Q: What surface of the target does the binder cover?

A: The target is an ASCH domain-containing protein from Marinifilaceae. The binder, a nanobody, covers a largely hydrophobic helix with acidic residues at one end, plus a neighbouring histidine-bearing stretch near the N-terminus.

Q: Here are the sequences, numbered sequentially rather than by an antibody scheme.

Target: MSQIHFHSDFYEAIKNGNKIQTARVDEPAPQLGKGEAIFDDKPSIEIQITKVIHKRFEELTIEEIKKDGFDSKEELWSVLLGFYPDLKQTDHLMLIEFSTIKTD

Starting binder: QVQLQESGGGLVQPGGSLRLSCAASGFISDNSLLSWVRQAPGEGREWVSSIAVSNGNTYYADSVKGRFTIARDNVKNTLYLLMDSLKSDDTAVYYCARYDKDSYNILRSWGQGTQVTVSS

The predicted pose of the binder on its target:
Amino acid sequence: MSQIHFHSDFYEAIKNGNKIQTARVDEPAPQLGKGEAIFDDKPSIEIQITKVIHKRFEELTIEEIKKDGFDSKEELWSVLLGFYPDLKQTDHLMLIEFSTIKTD
Amino acid sequence: QVQLQESGGGLVQPGGSLRLSCAASGFISDNSLLSWVRQAPGEGREWVSSIAVSNGNTYYADSVKGRFTIARDNVKNTLYLLMDSLKSDDTAVYYCARYDKDSYNILRSWGQGTQVTVSS
């Protein structure tokens, strides 16, 4: 069962189903299916990992960028270069799509 | 907690200049990127410029290259945006933004915004 780590600031958005995608750089791909969103100081949230895509940055759509919480491709690129100065637009990012499993 | 407070907005004529400031009240580490983002009425947010704390590299949107300059004063913990040759299309609320990277995520924090109006 795959575990995906998130900062606790994303807890409510994931719990409510409002955050359904995360972009990662240089991380192992999770397995599709049942998994957990885990946080340092919040309970884990059961999720269904529905899609794992590797795309070149240059091929990202605005819809994919907004799903990851950025407002534009230029914004995301500036952030990625700021943290990964050697990154090229032809390099791949991993997009992980997931849905929150309803609980009561 | 880091708080971001923008200032320096106002009304200016086309071709004019303004300097925006963003005061940060907390610690800024080498794992931070500081940015300006703007939002015009009825539109989405548009990234303007960024500076990486670790190496001082600067980045600009094509729409502002050659007209805007981003700078940071490490002593005062203040981010600046020097805006020259302003056009009506630059009218927007300008936000200071901070991105912090932890082991797994990039977090974005916003300031309150400052209005820039370019009108004849």

What holds them together?

A: Every structure and binding outcome here is a computed estimate, not a measurement. The binder's CDR3 supplies much of the interface: Y99 and I106 rest on target V79 and F83, N105 and L107 meet target H7 and F10, and R108 forms salt bridges with target D71 and E75.

Q: Does L33H+D102T+L107I make the nanobody bind better?

A: No, it is predicted to bind worse. In the parent sequence, the best design so far, binder L33 touches target V79, D102 grazes target H7, and L107 covers target H7 and F10. The variant has no reliable pose, but polar histidine may suit V79 less than leucine does.

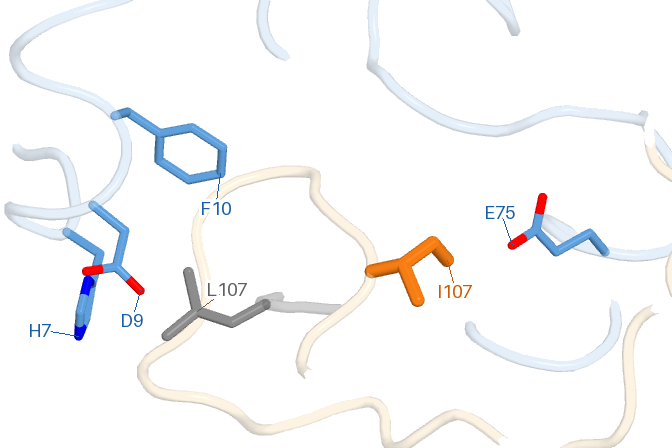
L107I overlaid on the parent pose near target H7, D9, F10 and E75, with the old side chain gray, the new one orange and target residues blue. The close-ups each come from a single predicted structure, whose polar contacts are dashed; the text goes by what most predictions agree on, which may be fewer bonds.

Q: Should Y99A+Y104S+L107Y be considered a gain-of-binding variant?

A: No, it is expected to lose binding heavily, and it cannot be placed with confidence. Alanine removes the ring that lies against target F70, V79 and F83 and hydrogen-bonds to E75. That is a plausible cause, though the other mutations alter side chains facing target H5, H7 and F10.

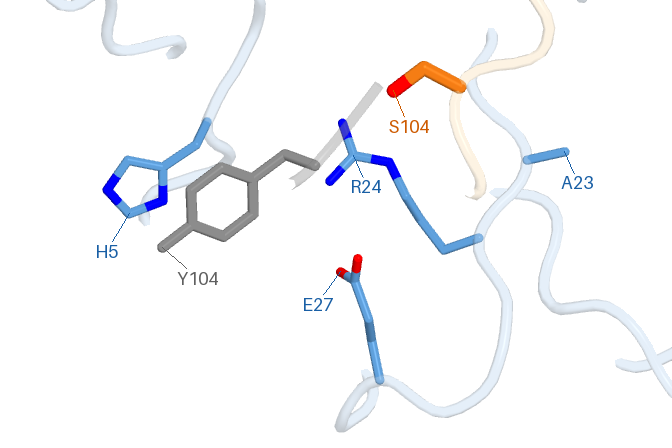
Y104S overlaid on the parent pose near target H5, A23, R24 and E27.

Q: True or false: S32L+Y99F+Y104S would cost some binding.

A: True, predicted binding falls, and the pose is uncertain. Phenylalanine keeps the ring but lacks the hydroxyl that bonds to target E75. Losing the tyrosine on target H5, or enlarging binder S32 beside target F83, could also matter.

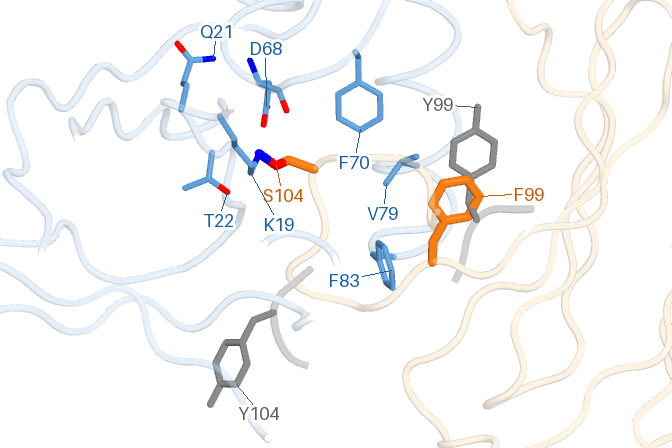
Y99F+Y104S, with target residues including T22, F70, V79 and F83.

Q: How does K101Y+D102H+I106T look for binding?

A: Very poor; modelled binding deteriorates sharply, leaving no dependable pose. Binder K101 lies along target F83 and Y84, and I106 on target V79 and F83. Smaller, polar threonine may fit that greasy patch badly, but its effect is not isolated.

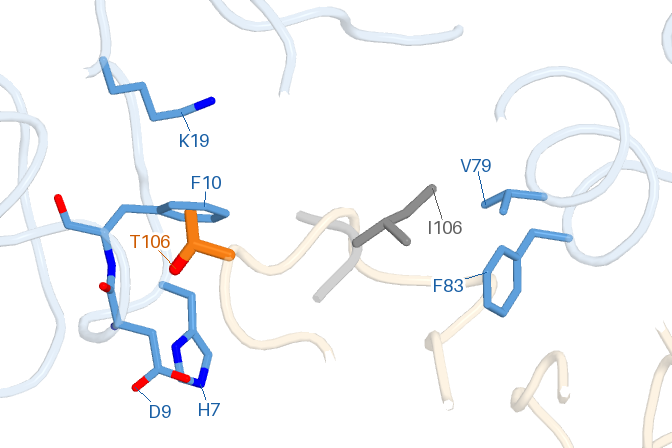
I106T overlaid on the parent pose near target H7, F10, V79 and F83.

Q: Does S50L+K101G+R108S disrupt association with the target?

A: Yes, severely in the prediction, and no clear pose emerges. The mutations remove a CDR2 hydroxyl bonded to target S78, a side chain against target F83 and Y84, and the charge paired with target D71 and E75. Any of these losses could contribute.

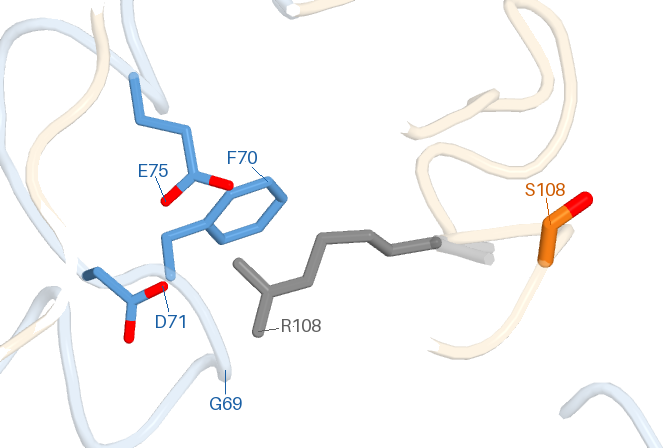
R108S overlaid on the parent pose near target G69, F70, D71 and E75.

Q: Does D100V+D102E+Y104G make it bind better?

A: Yes, predicted binding goes up, and this becomes the parent sequence. The longer E102 settles against target H7, while V100 still only grazes target F83. G104 gives up ring packing on target H5, but its backbone hydrogen-bonds to target R24, and binder S103 and N105 now bond to H5. Glycine's flexibility may let the loop reseat.

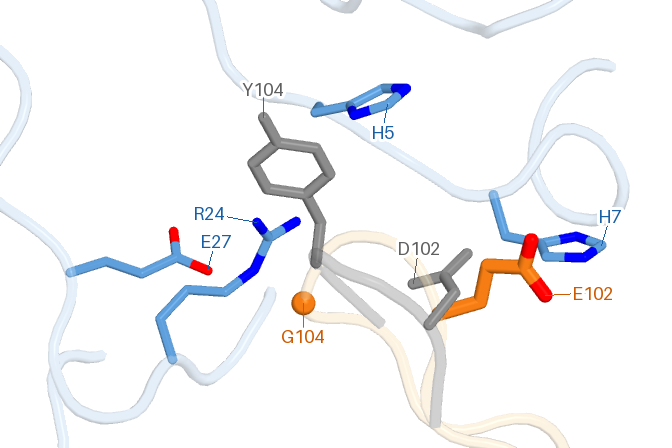
Y104G+D102E with target H5, H7, R24 and E27.

Q: Does N31S+Y59G count as a gain-of-binding variant?

A: No, it is predicted to lose binding. Y59 in CDR2 leans on target L81 and G82, whereas glycine keeps no lasting contact. Binder position 31 skims target F83 either way, so the missing ring is the likelier cause.

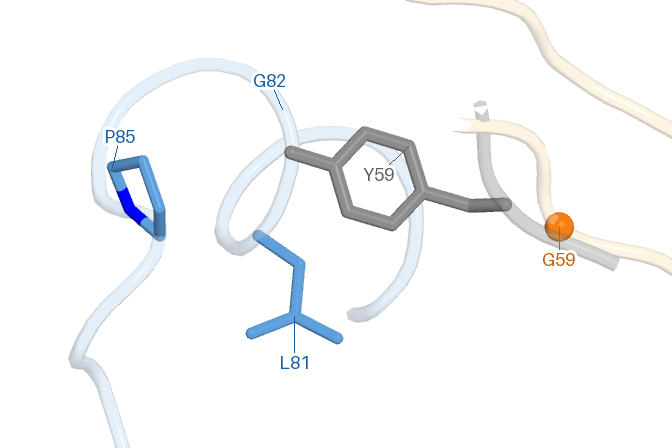
Y59G with target L81, G82 and P85.

Q: True or false: Y59L+Y99H+K101W would cost binding.

A: True, much of the predicted binding is lost, along with any trustworthy pose. All three positions sit against the target helix. Histidine may cover target F70, V79 and F83 less well than tyrosine, and tryptophan may crowd target F83 and Y84.

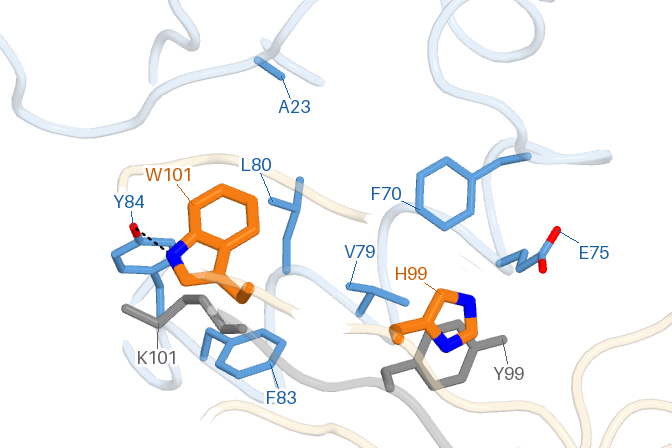
Y99H+K101W with target F70, E75, V79, F83 and Y84.

Q: How does N31T+S50K look?

A: Very poor; computed binding drops steeply. Binder N31 and S50 only brush target F83 and S78, respectively, so lost contacts explain little. A long, charged lysine may not fit beside the helix, though the pose is too uncertain to tell.

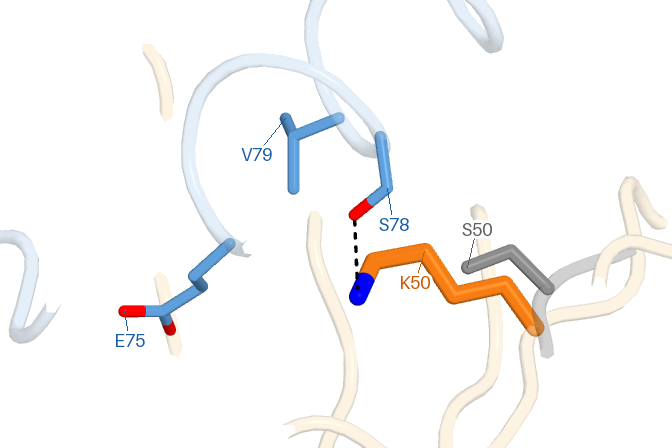
S50K with target E75, S78 and V79.

Q: Does Y99A+V100M+G104K disrupt association?

A: Yes, modelled association is badly disrupted, with no settled pose. The binder again loses the Y99 ring and its bond to target E75. Lysine also replaces the glycine whose backbone reaches target R24, possibly restricting the loop.

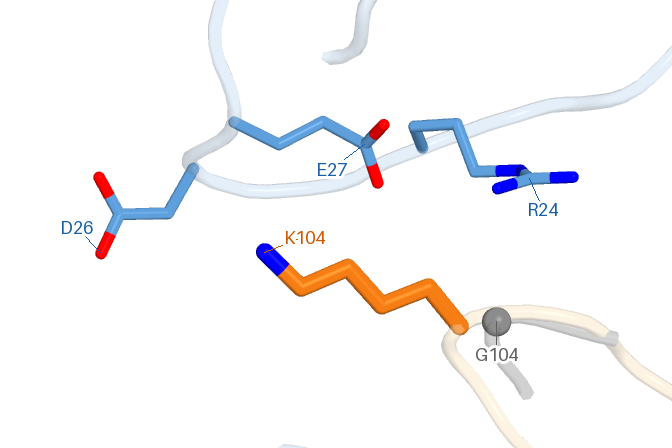
G104K with target R24, D26 and E27.

Q: Does S32T+S54A improve binding?

A: Yes, computed binding rises, and both mutations are carried forward. The contacts do not explain why: position 32 in CDR1 still only brushes target F83, and position 54 in CDR2 has no persistent contact before or after.

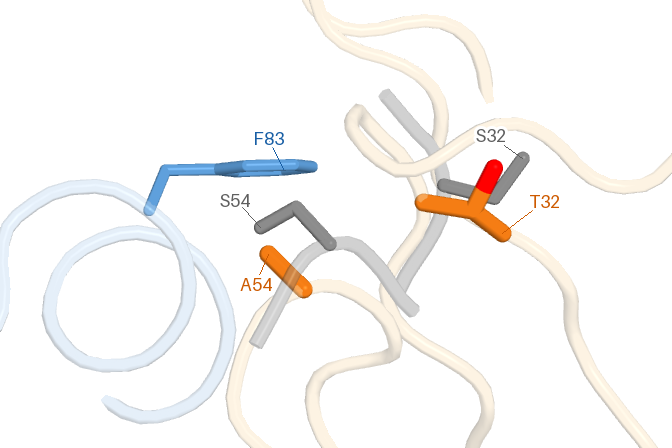
S32T+S54A with target F83.

Q: Should K101Y+N105L be considered a gain of binding?

A: No, the predicted loss is large, and the pose is unreliable. Binder N105 nestles against target F6, H7 and F10 while hydrogen-bonding to R24 and the H5 backbone. Leucine's side chain cannot make those bonds. Tyrosine beside target F83 and Y84 may add to the cost.

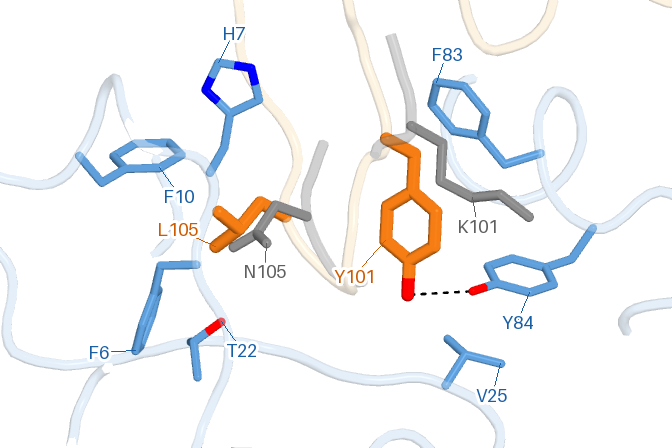
N105L+K101Y with target F6, H7, F10, F83 and Y84.

Q: True or false: T32S+E102D+G104Y would cost binding.

A: True, and the modelled loss is large. All three restore starting residues. The shorter D102 still touches target H7 but loses its hydrogen bond. Y104 returns to target H5, while binder S103 loses its packing there and N105 its bonds to target H5 and R24. The ring may displace its neighbours.

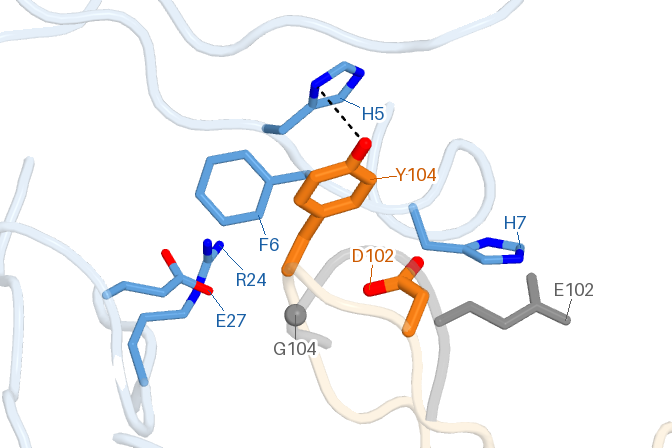
G104Y+E102D with target H5, F6, H7, R24 and E27.

Q: How does K101L+S103N+L107I look for binding?

A: Promising: predicted binding improves, making this the parent sequence. L101 keeps the contact with target F83 and Y84 without lysine's charge, which may suit those rings. N103 holds target H5 and takes over from binder G104 the backbone bond to target R24. I107 stays on target H7 and F10, so L107I, earlier part of a losing design, appears tolerable here.

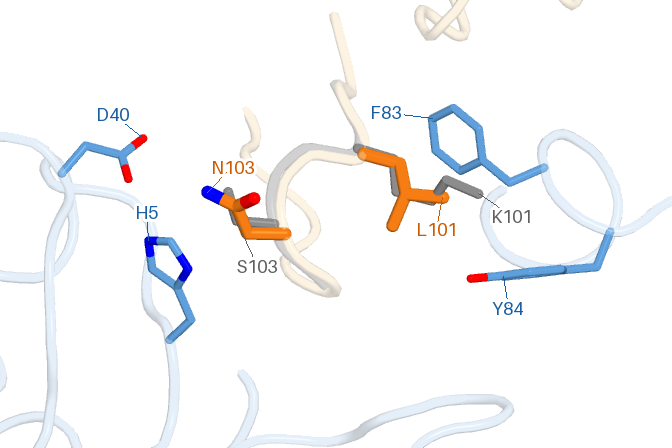
S103N+K101L with target H5, D40, F83 and Y84.

Q: Does A52L+V100F+G104Y disrupt association?

A: Yes, association is expected to weaken. L52 gains packing on target F83 and Y104 on target R24, but binder L101 comes off target Y84. Binder E46 and E102 also end up near the like charges of target E74 and D40, respectively. The added bulk may shift the fit.

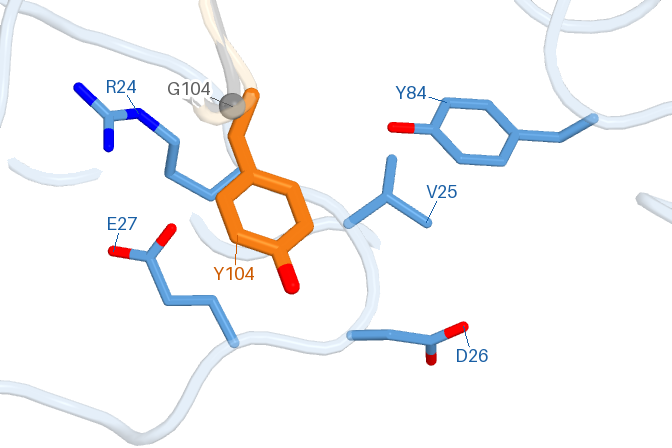
G104Y with target R24, V25, D26, E27 and Y84.

Q: Does L101S+G104R+R108F make it bind better?

A: No, it is predicted to bind far worse, without a convincing pose. Serine offers target F83 and Y84 little hydrophobic surface, and phenylalanine cannot form salt bridges with target D71 and E75. The new arginine might also be repelled by target R24.

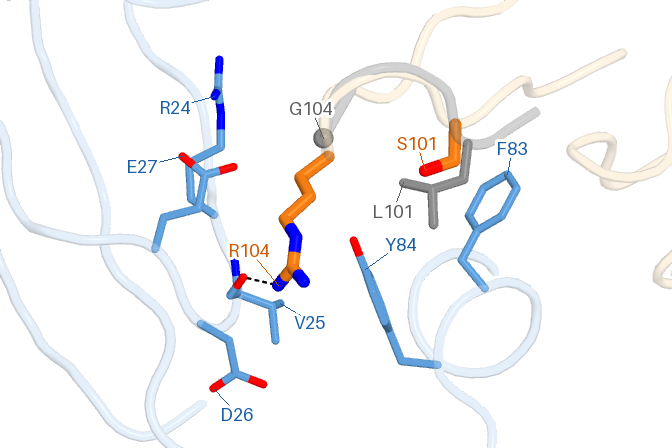
G104R+L101S with target R24, D26, E27, F83 and Y84.

Q: Should L101I+N105D+I107S be considered a gain-of-binding variant?

A: Yes, it gains predicted binding and becomes the parent sequence. D105 keeps asparagine's packing, adds a salt bridge with target R24, and bonds to target T22 and the H7 backbone instead of the H5 backbone. S107 adds a hydrogen bond to target D9, and I101 stays on target F83 and Y84. These polar gains plausibly outweigh binder E102 losing its bond to target H7 and nearing target D40.

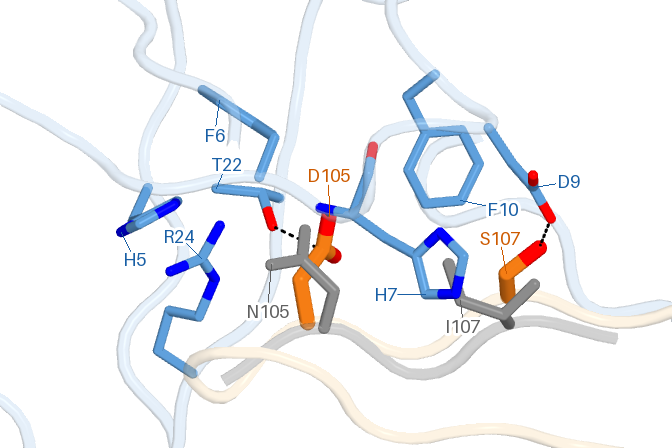
N105D+I107S with target H7, D9, F10, T22 and R24.

Q: True or false: D105V+I106L would cost binding.

A: True, computed binding falls sharply, and the placement becomes doubtful. Valine cannot replace aspartate's polar bonds to target H7, T22 and R24. Leucine is a milder substitution, but its different branching could also disturb packing on target V79 and F83.

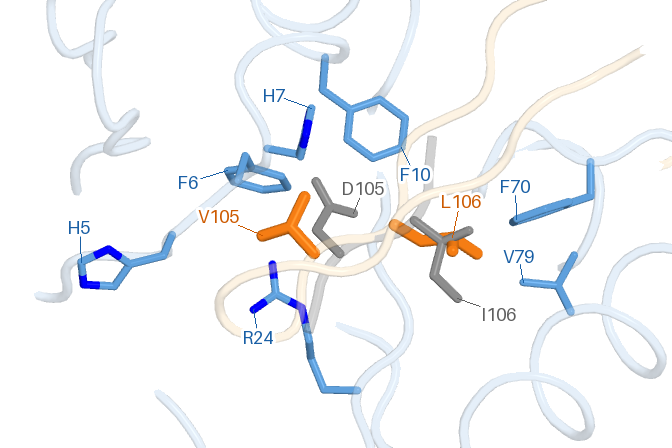
D105V+I106L with target F6, H7, F10, R24 and V79.

Q: How does L33M+D105Q+R108N look?

A: Very poor; expected binding deteriorates greatly, with no credible pose. Neutral amides replace the charges paired with target R24, D71 and E75, which is a likely cost. Methionine also alters the side chain resting on target V79, G82 and F83.

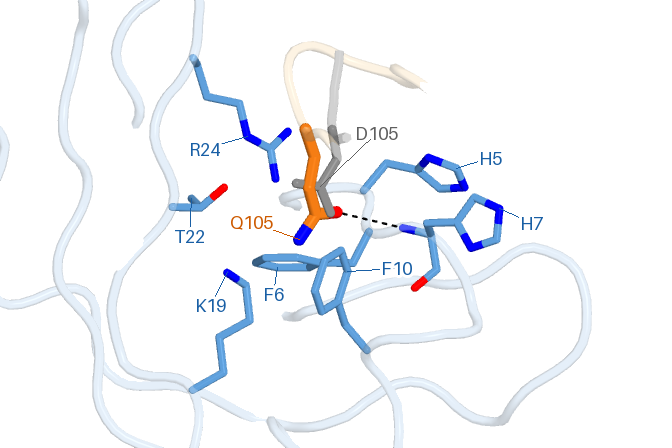
D105Q with target H5, H7, F10, T22 and R24.

Q: Which design comes out best overall?

A: The one produced by L101I+N105D+I107S, which has a confidently modelled interface and is predicted to bind far better than the start. Relative to the starting binder, it carries S32T+S54A+D100V+K101I+D102E+S103N+Y104G+N105D+L107S.

Its sequence: QVQLQESGGGLVQPGGSLRLSCAASGFISDNTLLSWVRQAPGEGREWVSSIAVANGNTYYADSVKGRFTIARDNVKNTLYLLMDSLKSDDTAVYYCARYVIENGDISRSWGQGTQVTVSS

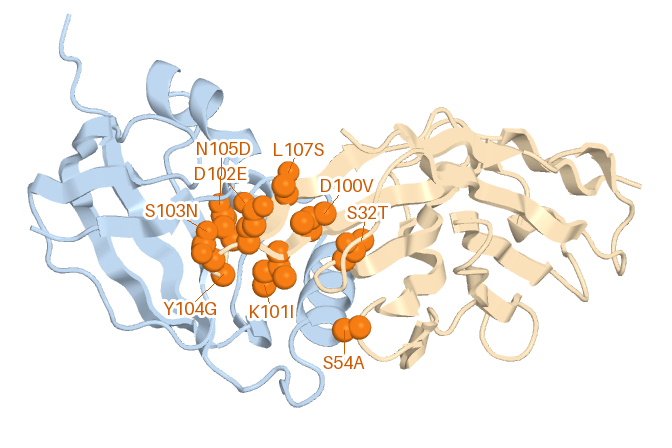
The whole final complex, with the target pale blue, the binder pale orange and side chains that differ from the start as orange spheres.

Q: What does this target want from a binder?

A: The predictions favor hydrophobic cover for the target helix around V79 and F83, supplied by binder L33, Y59, Y99, I106 and an aliphatic residue at 101, with framework W47 against target S78. At the acidic end, they favor binder R108 paired with target D71 and E75, and the Y99 hydroxyl bonded to that same glutamate.

On the neighbouring patch they favor compact polar side chains: binder N103 at target H5, D105 at target T22 and R24, and S107 at target D9, with glycine at binder position 104.

They disfavor stripping the binder's rings at 59 or 99, removing the charge at 108, making 105 hydrophobic, or adding bulk at 50 or 104. Because every mutation comes with others, these preferences for individual positions remain inferences.